# A nanobody on a DUF5678 domain

The surface this nanobody covers runs along the target's extended N-terminal segment, across neighbouring strands and onto a patch of helical residues. The target is a DUF5678 domain-containing protein from the TACK group of archaea. All structures and effects described here are predictions from models, and none has been checked by experiment.

Target sequence: MVGIVYQAPQISKEEYQKYRGKHVAIYKNKIIAEGNNSVEALKKALEKHPELKPEQIELYYIQIVDELIL

Starting nanobody: QVQLQESGGGLVQAGGSLRLSCAASGRTDSIDTMGWFRKAPGKEREFVAAIDLNNDDTYYADSVKGRFAFSRDNAKNTVYLQMNSLKPEDTAVYYCVAGNVHHLLVTFAEMWSYWGQGTQVTVSS

Co-folded model of the target and the binder:
């Protein structure tokens, strides 16, 4: 199997601080919404982007890593 | 518990090529991502490349994209980093890494659970 080749998408340390401990909705390697749980994150994503369908959106929990706290 | 063993480092002239290998053993079913970091003297550890073990998508730092290529041999639990067009600034200890790391977070060294011992790559001008 041959996968897609990317330049690594990178969130900044500032973005990490904003989203740590939250569920995020991701579309095309961009965080488009967040919430305190995956249902809230998805709902906010679809409200902001009514053209998207739920299956196009990845939901992910950004864990708290103390070494990355600024 | 996963153990990582790197090989393939060495001395090469600028413009040359090397192929790094990393063999994973132990609970390899517990990881979904593998990658490479490098550490040069006087610098922080730097992300080089990562591979998603489920779909073989690969991710590269700007400084190496187009020159380095990731691949794997699923039958041997081994990943490879083909390094072409090497430059003196690529000189570093290269570490194989593994874990469950989302591709938005691969550049943060702190996200990776397992680290190899490192293999030296030296590129002479």
């Amino acid at each position: 199997m041959v996968g897609i080749v990317y330049q690594a998408p990178q969130i900044s340390k500032e973005e990490y601080q904003k989203y740590r401990g939250k569920h995020v909705a991701i579309y095309k390697n961009k965080i488009i919404a967040e919430g305190n749980n995956s249902v809230e994150a998805l709902k906010k994503a679809l409200e902001k982007h009514p053209e998207l369908k739920p299956e196009q959106i990845e939901l992910y929990y950004i864990q708290i890593v103390d070494e990355l706290i600024l | 518990q996963v153990q990582l063993q790197e090989s393939g480092g060495g001395l090469v002239q600028a413009g040359g090529s090397l192929r790094l290998s990393c063999a994973a053993s132990g609970r390899t079913d517990s990881i979904d991502t593998m990658g490479w970091f490098r550490k040069a003297p006087g610098k922080e550890r730097e992300f080089v490349a990562a591979i998603d073990l489920n779909n073989d998508d690969t991710y590269y730092a700007d400084s190496v994209k187009g020159r380095f290529a990731f691949s794997r041999d699923n039958a041997k639990n081994t990943v490879y980093l083909q390094m072409n067009s090497l430059k003196p600034e690529d000189t570093a200890v290269y570490y194989c890494v593994a874990g469950n790391v989302h591709h938005l977070l691969v550049t943060f060294a702190e996200m990776w659970s397992y680290w190899g011992q490192g293999t030296q790559v030296t590129v002479s001008s």

Numbering is sequential along each chain, not by an antibody scheme. The binder's CDR2 and adjoining framework lie along target residues I4 to P9, while CDR3 spreads over the strands and helices. Each candidate carries one binder mutation and is compared with the reference, the best design so far.

## CDR3 against the target's strands

The first candidate is L104I, which changes a CDR3 leucine resting against target P9, I26 and N29. It ranks higher and becomes the reference. Isoleucine keeps P9 and I26 and trades N29 for I11 and I31, while binder E110 gains a salt bridge to target K13. Binder H102 and L105 give up some packing, but branching close to the backbone probably suits this nonpolar hollow.

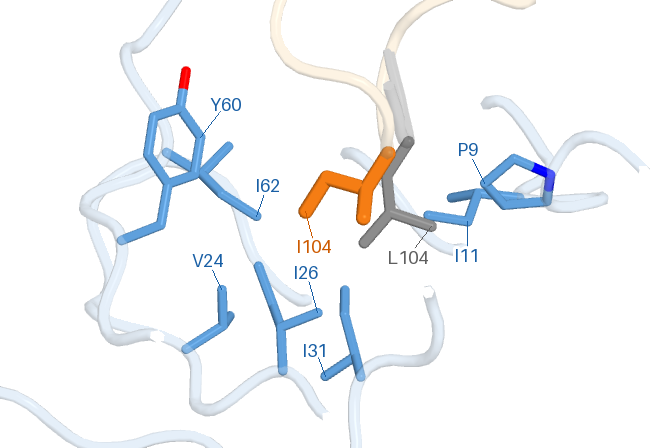
L104I, with the old side chain in gray, the new one in orange and target residues, including P9, I11, I26 and I31, in blue. In every panel, a dashed line is a polar contact in that particular model; only those that persist from model to model count as bonds in the text.

Next door, H103Y replaces a histidine that touches target N29 and hydrogen-bonds to both N29 and E58. The mutation is expected to help, and it joins L104I in the reference. Tyrosine keeps a hydrogen bond to E58 and lies against I26, N29 and E58. Its larger, less polar ring probably covers this surface better.

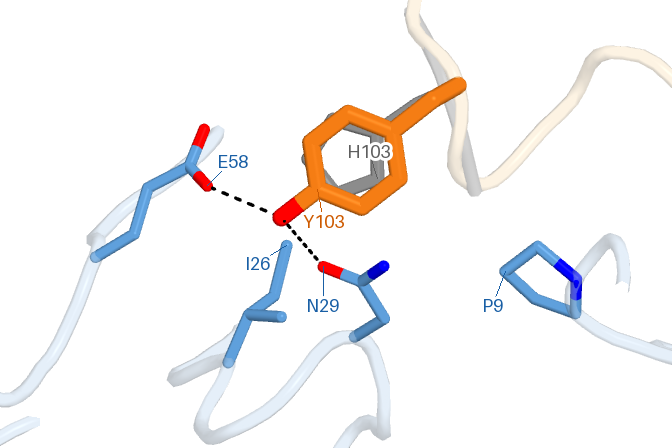
H103Y with target P9, I26, N29 and E58.

Y103F removes the hydroxyl from that tyrosine, which contacts target I26, N29 and E58. The change is predicted to be harmless but no improvement, so tyrosine stays. Phenylalanine loses E58, keeps I26 and N29, and reaches P9. The ring therefore seems to matter more than the hydrogen bond.

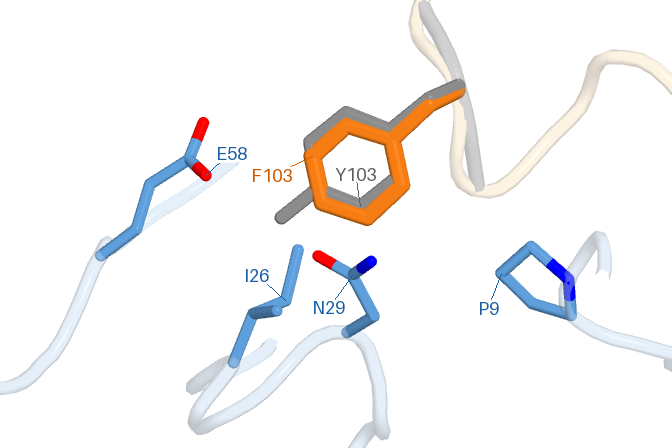
Y103F with target P9, I26, N29 and E58.

## Contacts from CDR2 and CDR3

In CDR2, D57E lengthens an aspartate that hydrogen-bonds to the backbone of target I4 and sits against I4 and Y6. This candidate is expected to be a much weaker binder. Glutamate retains only Y6, and contacts from binder K65 to Y6 and from binder L105 to I62 also disappear. The charge is unchanged, so the likely problem is reach: the longer side chain no longer meets the target backbone.

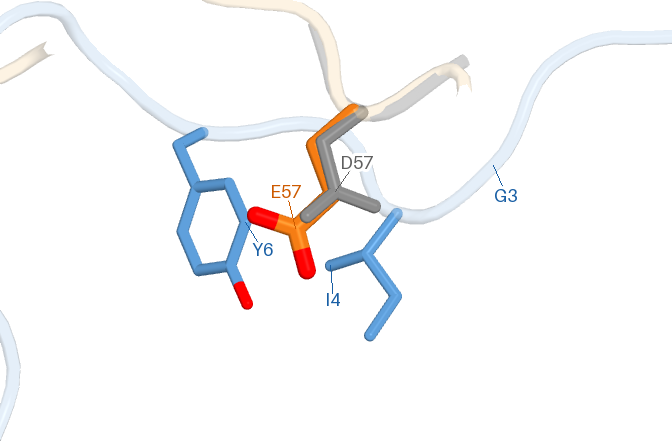
D57E with target G3, I4 and Y6.

H102D puts an acid in place of a CDR3 histidine that hydrogen-bonds to target E58 and leans on target Y60. It ranks far lower. The aspartate bonds to Q63 instead, and its neighbours shift: binder Y103 moves from packing against N29 and E58 toward target Y60, and binder I104 exchanges I26 for I62. Repulsion from E58 plausibly pushes the loop out of position.

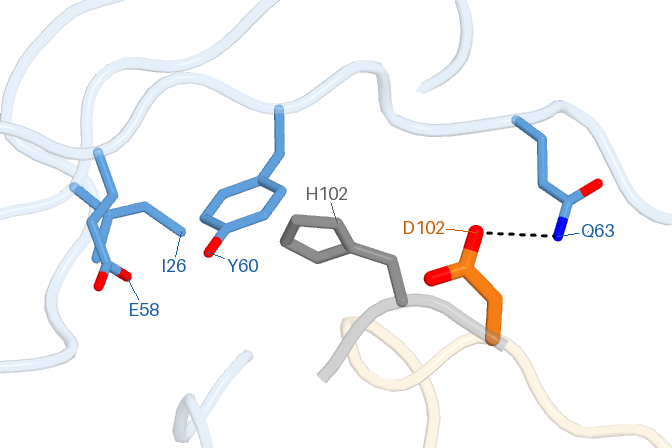
H102D with target I26, E58, Y60 and Q63.

V106L enlarges a CDR3 valine that only grazes target A8. The candidate ranks about level with the reference and is not kept. Leucine makes no lasting contact with the target, so the extra bulk apparently has nothing to fill.

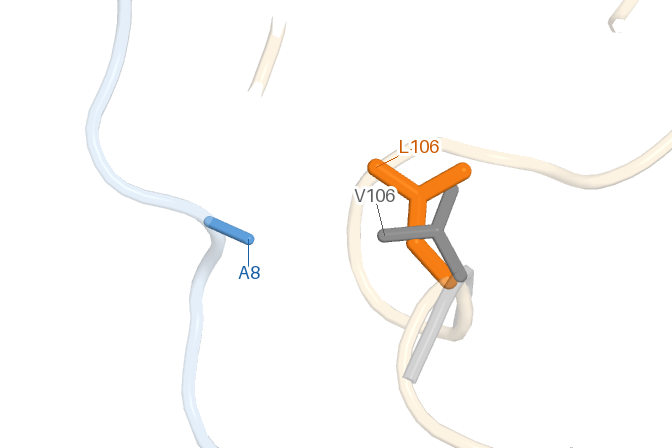
V106L with target A8.

Y103Q exchanges the aromatic ring lying against target I26, N29 and E58 for a flexible amide. This is expected to hurt badly. Glutamine touches and hydrogen-bonds to N29 but lets go of I26 and E58, and binder L105 loses target I62. Together with the phenylalanine result, this suggests that a hydrogen bond cannot substitute for a broad ring here.

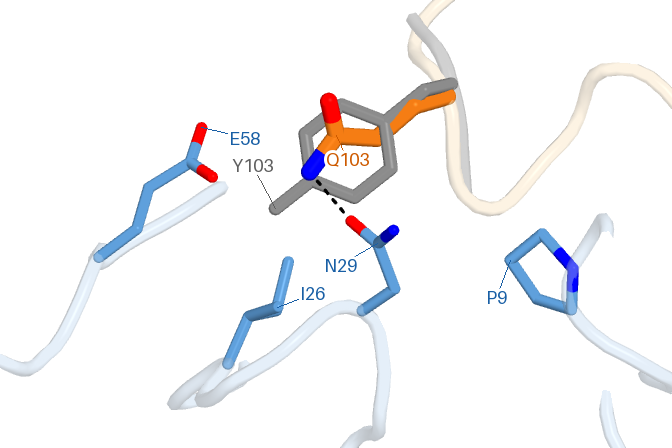
Y103Q with target P9, I26, N29 and E58.

## CDR2 along the target's N terminus

D56E extends an aspartate that has only glancing contact with target M1 and G3. No real difference is predicted, and the reference stands. Glutamate brushes the same residues and I4, which suggests a rim position with room to spare.

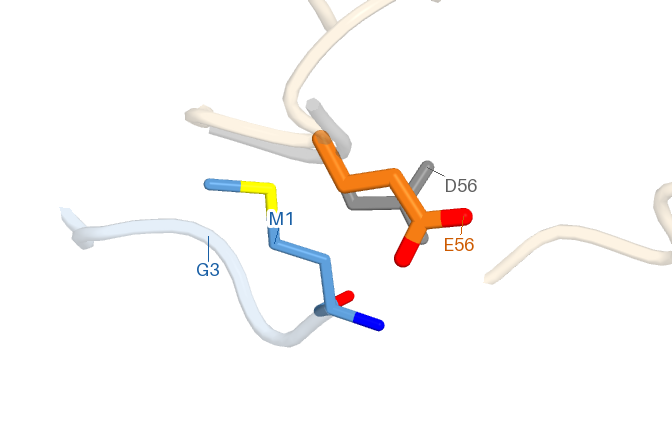
D56E with target M1 and G3.

D57P substitutes proline for the aspartate that holds the backbone of target I4 and touches Y6. The mutation is predicted to be very harmful. Proline contacts only Y6. Binder L105 gains target Y60, but binder K65, Y103 and I104 lose packing against Y6, E58 and I26, respectively. Proline's side chain cannot make the hydrogen bond, and its rigid ring may also distort the pairing of the two chains.

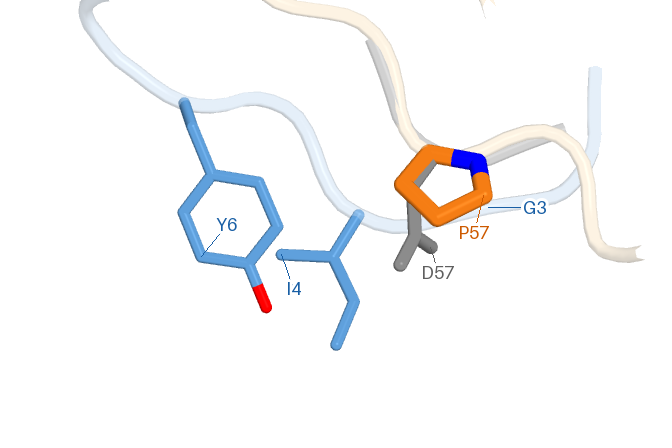
D57P with target G3, I4 and Y6.

D57L offers the same target residues, I4 and Y6, a nonpolar side chain shaped much like aspartate. It ranks lower. Leucine keeps Y6 but not I4, and the backbone hydrogen bond between binder T58 and target I4 also goes. Every replacement at 57 forfeits the side-chain bond to I4, the likely common cause, although the contacts do not explain why leucine costs less than the others.

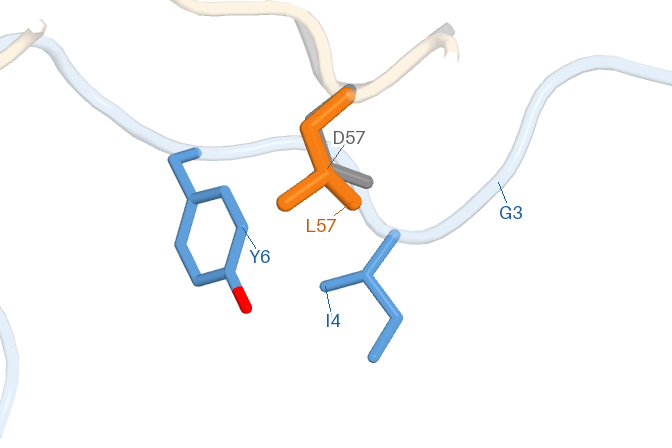
D57L with target G3, I4 and Y6.

## The middle of CDR3 and the rim of the interface

L105R brings a long, charged side chain to a position where the reference's leucine rests on target I62. The candidate is expected to be a far weaker binder. No reliable bound arrangement emerges, so its contacts cannot be read. Arginine may be both too large and too polar for the space beside I62.

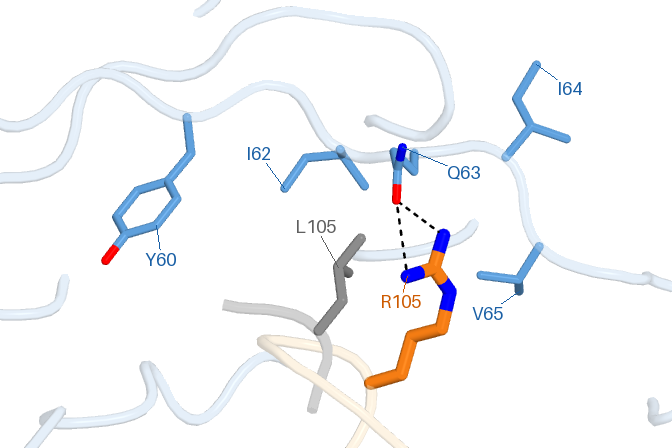
L105R with target Y60, I62, Q63, I64 and V65.

At the CDR2 rim, N55S shortens an asparagine that skims target M1, V2 and G3. The ranking is essentially unchanged, and asparagine remains. Serine just brushes G3, so these light contacts seem to contribute little.

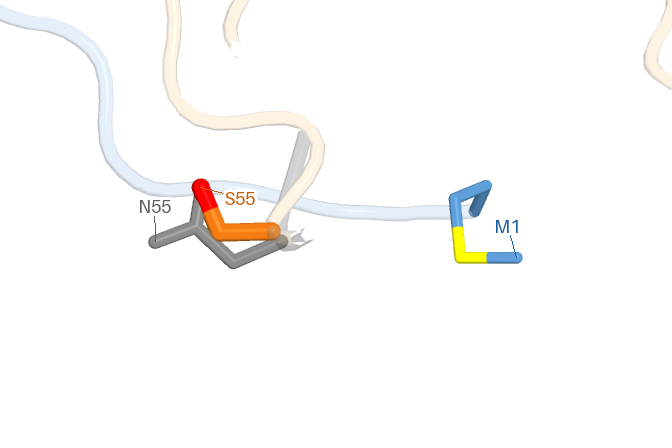
N55S with target M1.

I104L restores the original leucine, now alongside Y103, where the reference's isoleucine contacts target P9, I26, I31 and Y60. The reversal is expected to hurt. Leucine swaps target Y60 for I11, while binder L105 loses I62 and binder E110 loses its salt bridge to K13. That bridge accompanies isoleucine in both comparisons, hinting that the shape at 104 helps position the rest of CDR3.

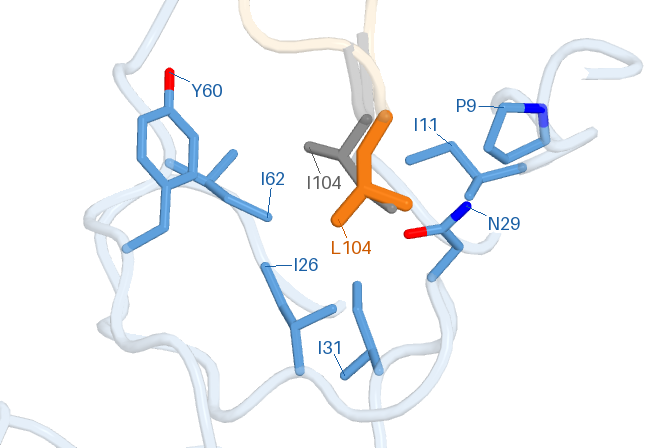
I104L with target P9, I11, I26, N29, I31, Y60 and I62.

L105Y places an aromatic ring where leucine meets target I62. It ranks far below the reference. Tyrosine contacts target Y16 and Y60 instead, while binder H102 loses its hydrogen bond to E58 and binder I104 loses target Y60. Like arginine, it is probably too large for this site, and its new contacts appear to come at the expense of its neighbours.

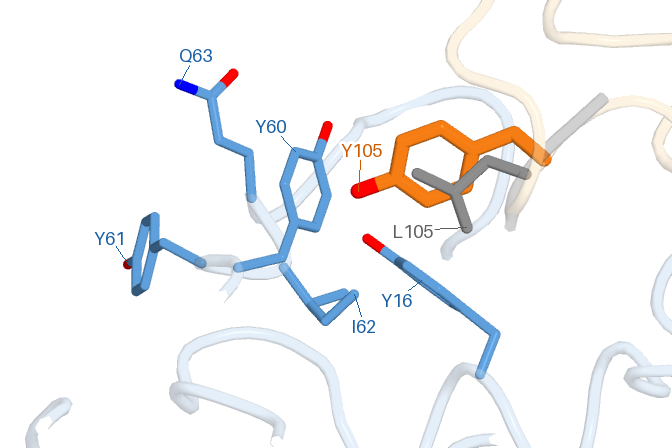
L105Y with target Y16, Y60, Y61, I62 and Q63.

V106S makes the valine at the edge of target A8 smaller and polar. The mutation is predicted to be harmful. Serine has no persistent target contact, and binder M111 picks up target Q63, neither of which explains the drop. Since leucine is tolerated, a nonpolar side chain here may support the loop's own shape.

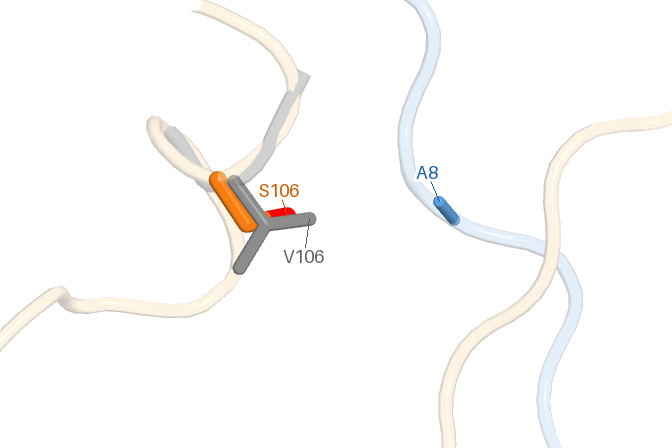
V106S with target A8.

## The helical patch and the CDR2 rim

E110V replaces the CDR3 glutamate that forms a salt bridge with target K13 and lies against E67 and L68. It is expected to hurt severely. The candidate has no dependable binding pose from which to read contacts. Valine is short and uncharged, so loss of the pairing with K13 is a plausible cause.

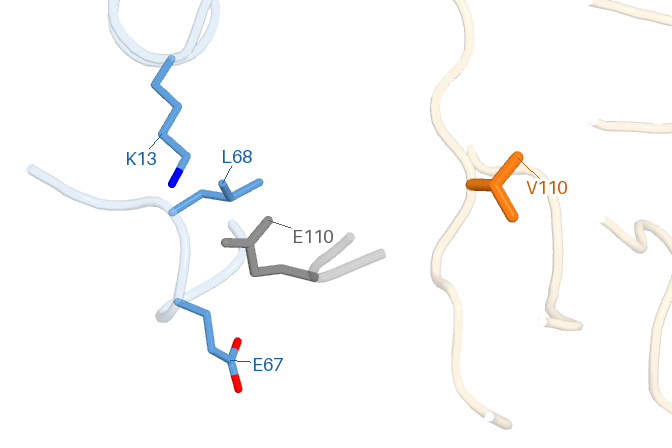
E110V laid onto the reference's pose, with target K13, E67 and L68.

E110L puts a longer nonpolar side chain in place of the same glutamate, next to target K13, E67 and L68. This candidate ranks far lower, and its placement on the target is likewise uncertain. Greater reach does not rescue the position, which suggests that the carboxylate matters more than nonpolar contact with L68.

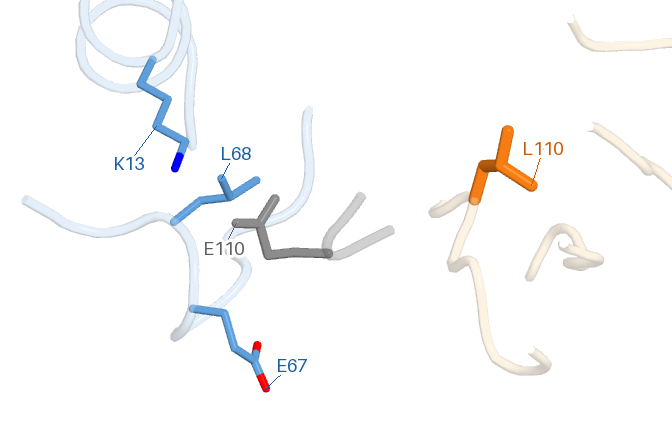
E110L laid onto the reference's pose, with target K13, E67 and L68.

N55D adds a negative charge to the CDR2 residue that lightly touches target M1, V2 and G3. The effect is predicted to be neutral, and the reference is retained. Aspartate makes the same faint contacts, consistent with a tolerant, exposed position.

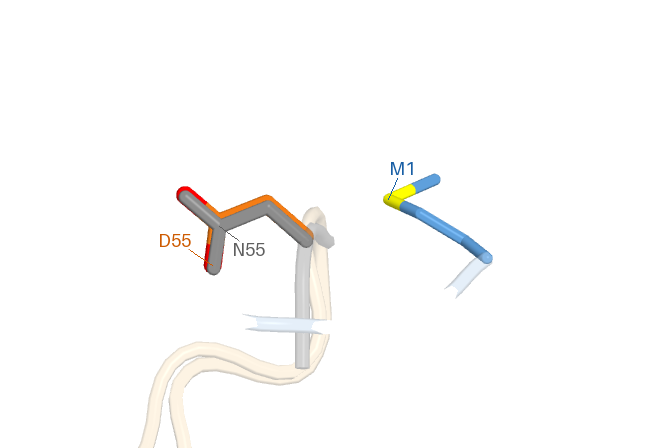
N55D with target M1.

## The interface as a whole

The best design carries L104I and H103Y. It ranks far higher than the starting nanobody, and its interface is predicted with confidence.

Final nanobody: QVQLQESGGGLVQAGGSLRLSCAASGRTDSIDTMGWFRKAPGKEREFVAAIDLNNDDTYYADSVKGRFAFSRDNAKNTVYLQMNSLKPEDTAVYYCVAGNVHYILVTFAEMWSYWGQGTQVTVSS

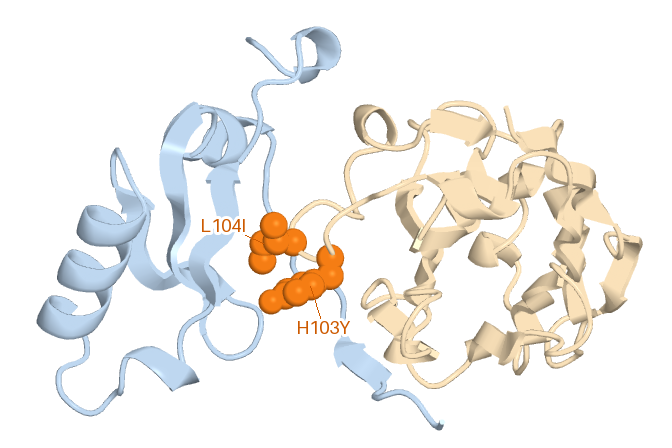
The final complex, with the target in pale blue, the binder in pale orange and the side chains at mutated positions 103 and 104 as orange spheres.

Along the target's N-terminal segment, the predictions favor a binder that pairs with the backbone. Binder T58 and Y60 make backbone hydrogen bonds across target I4, Y6 and A8, and aspartate at 57 adds a bond that glutamate, proline and leucine all miss. Binder F47, Y59, D62 and K65 also line this segment, while F108 and M111 reach the helical patch, but none of these is varied here.

In CDR3, the predictions favor histidine over an acid at 102, beside target E58, and tyrosine or phenylalanine at 103, over target I26 and N29. They prefer isoleucine at 104 for the nonpolar hollow, leucine at 105 against target I62, and glutamate at 110 opposite target K13. The tested changes at binder positions 55 and 56 make little difference. The changes to avoid are replacing D57, putting an acid at 102, losing the ring at 103, adding bulk at 105, placing serine at 106 and making 110 nonpolar.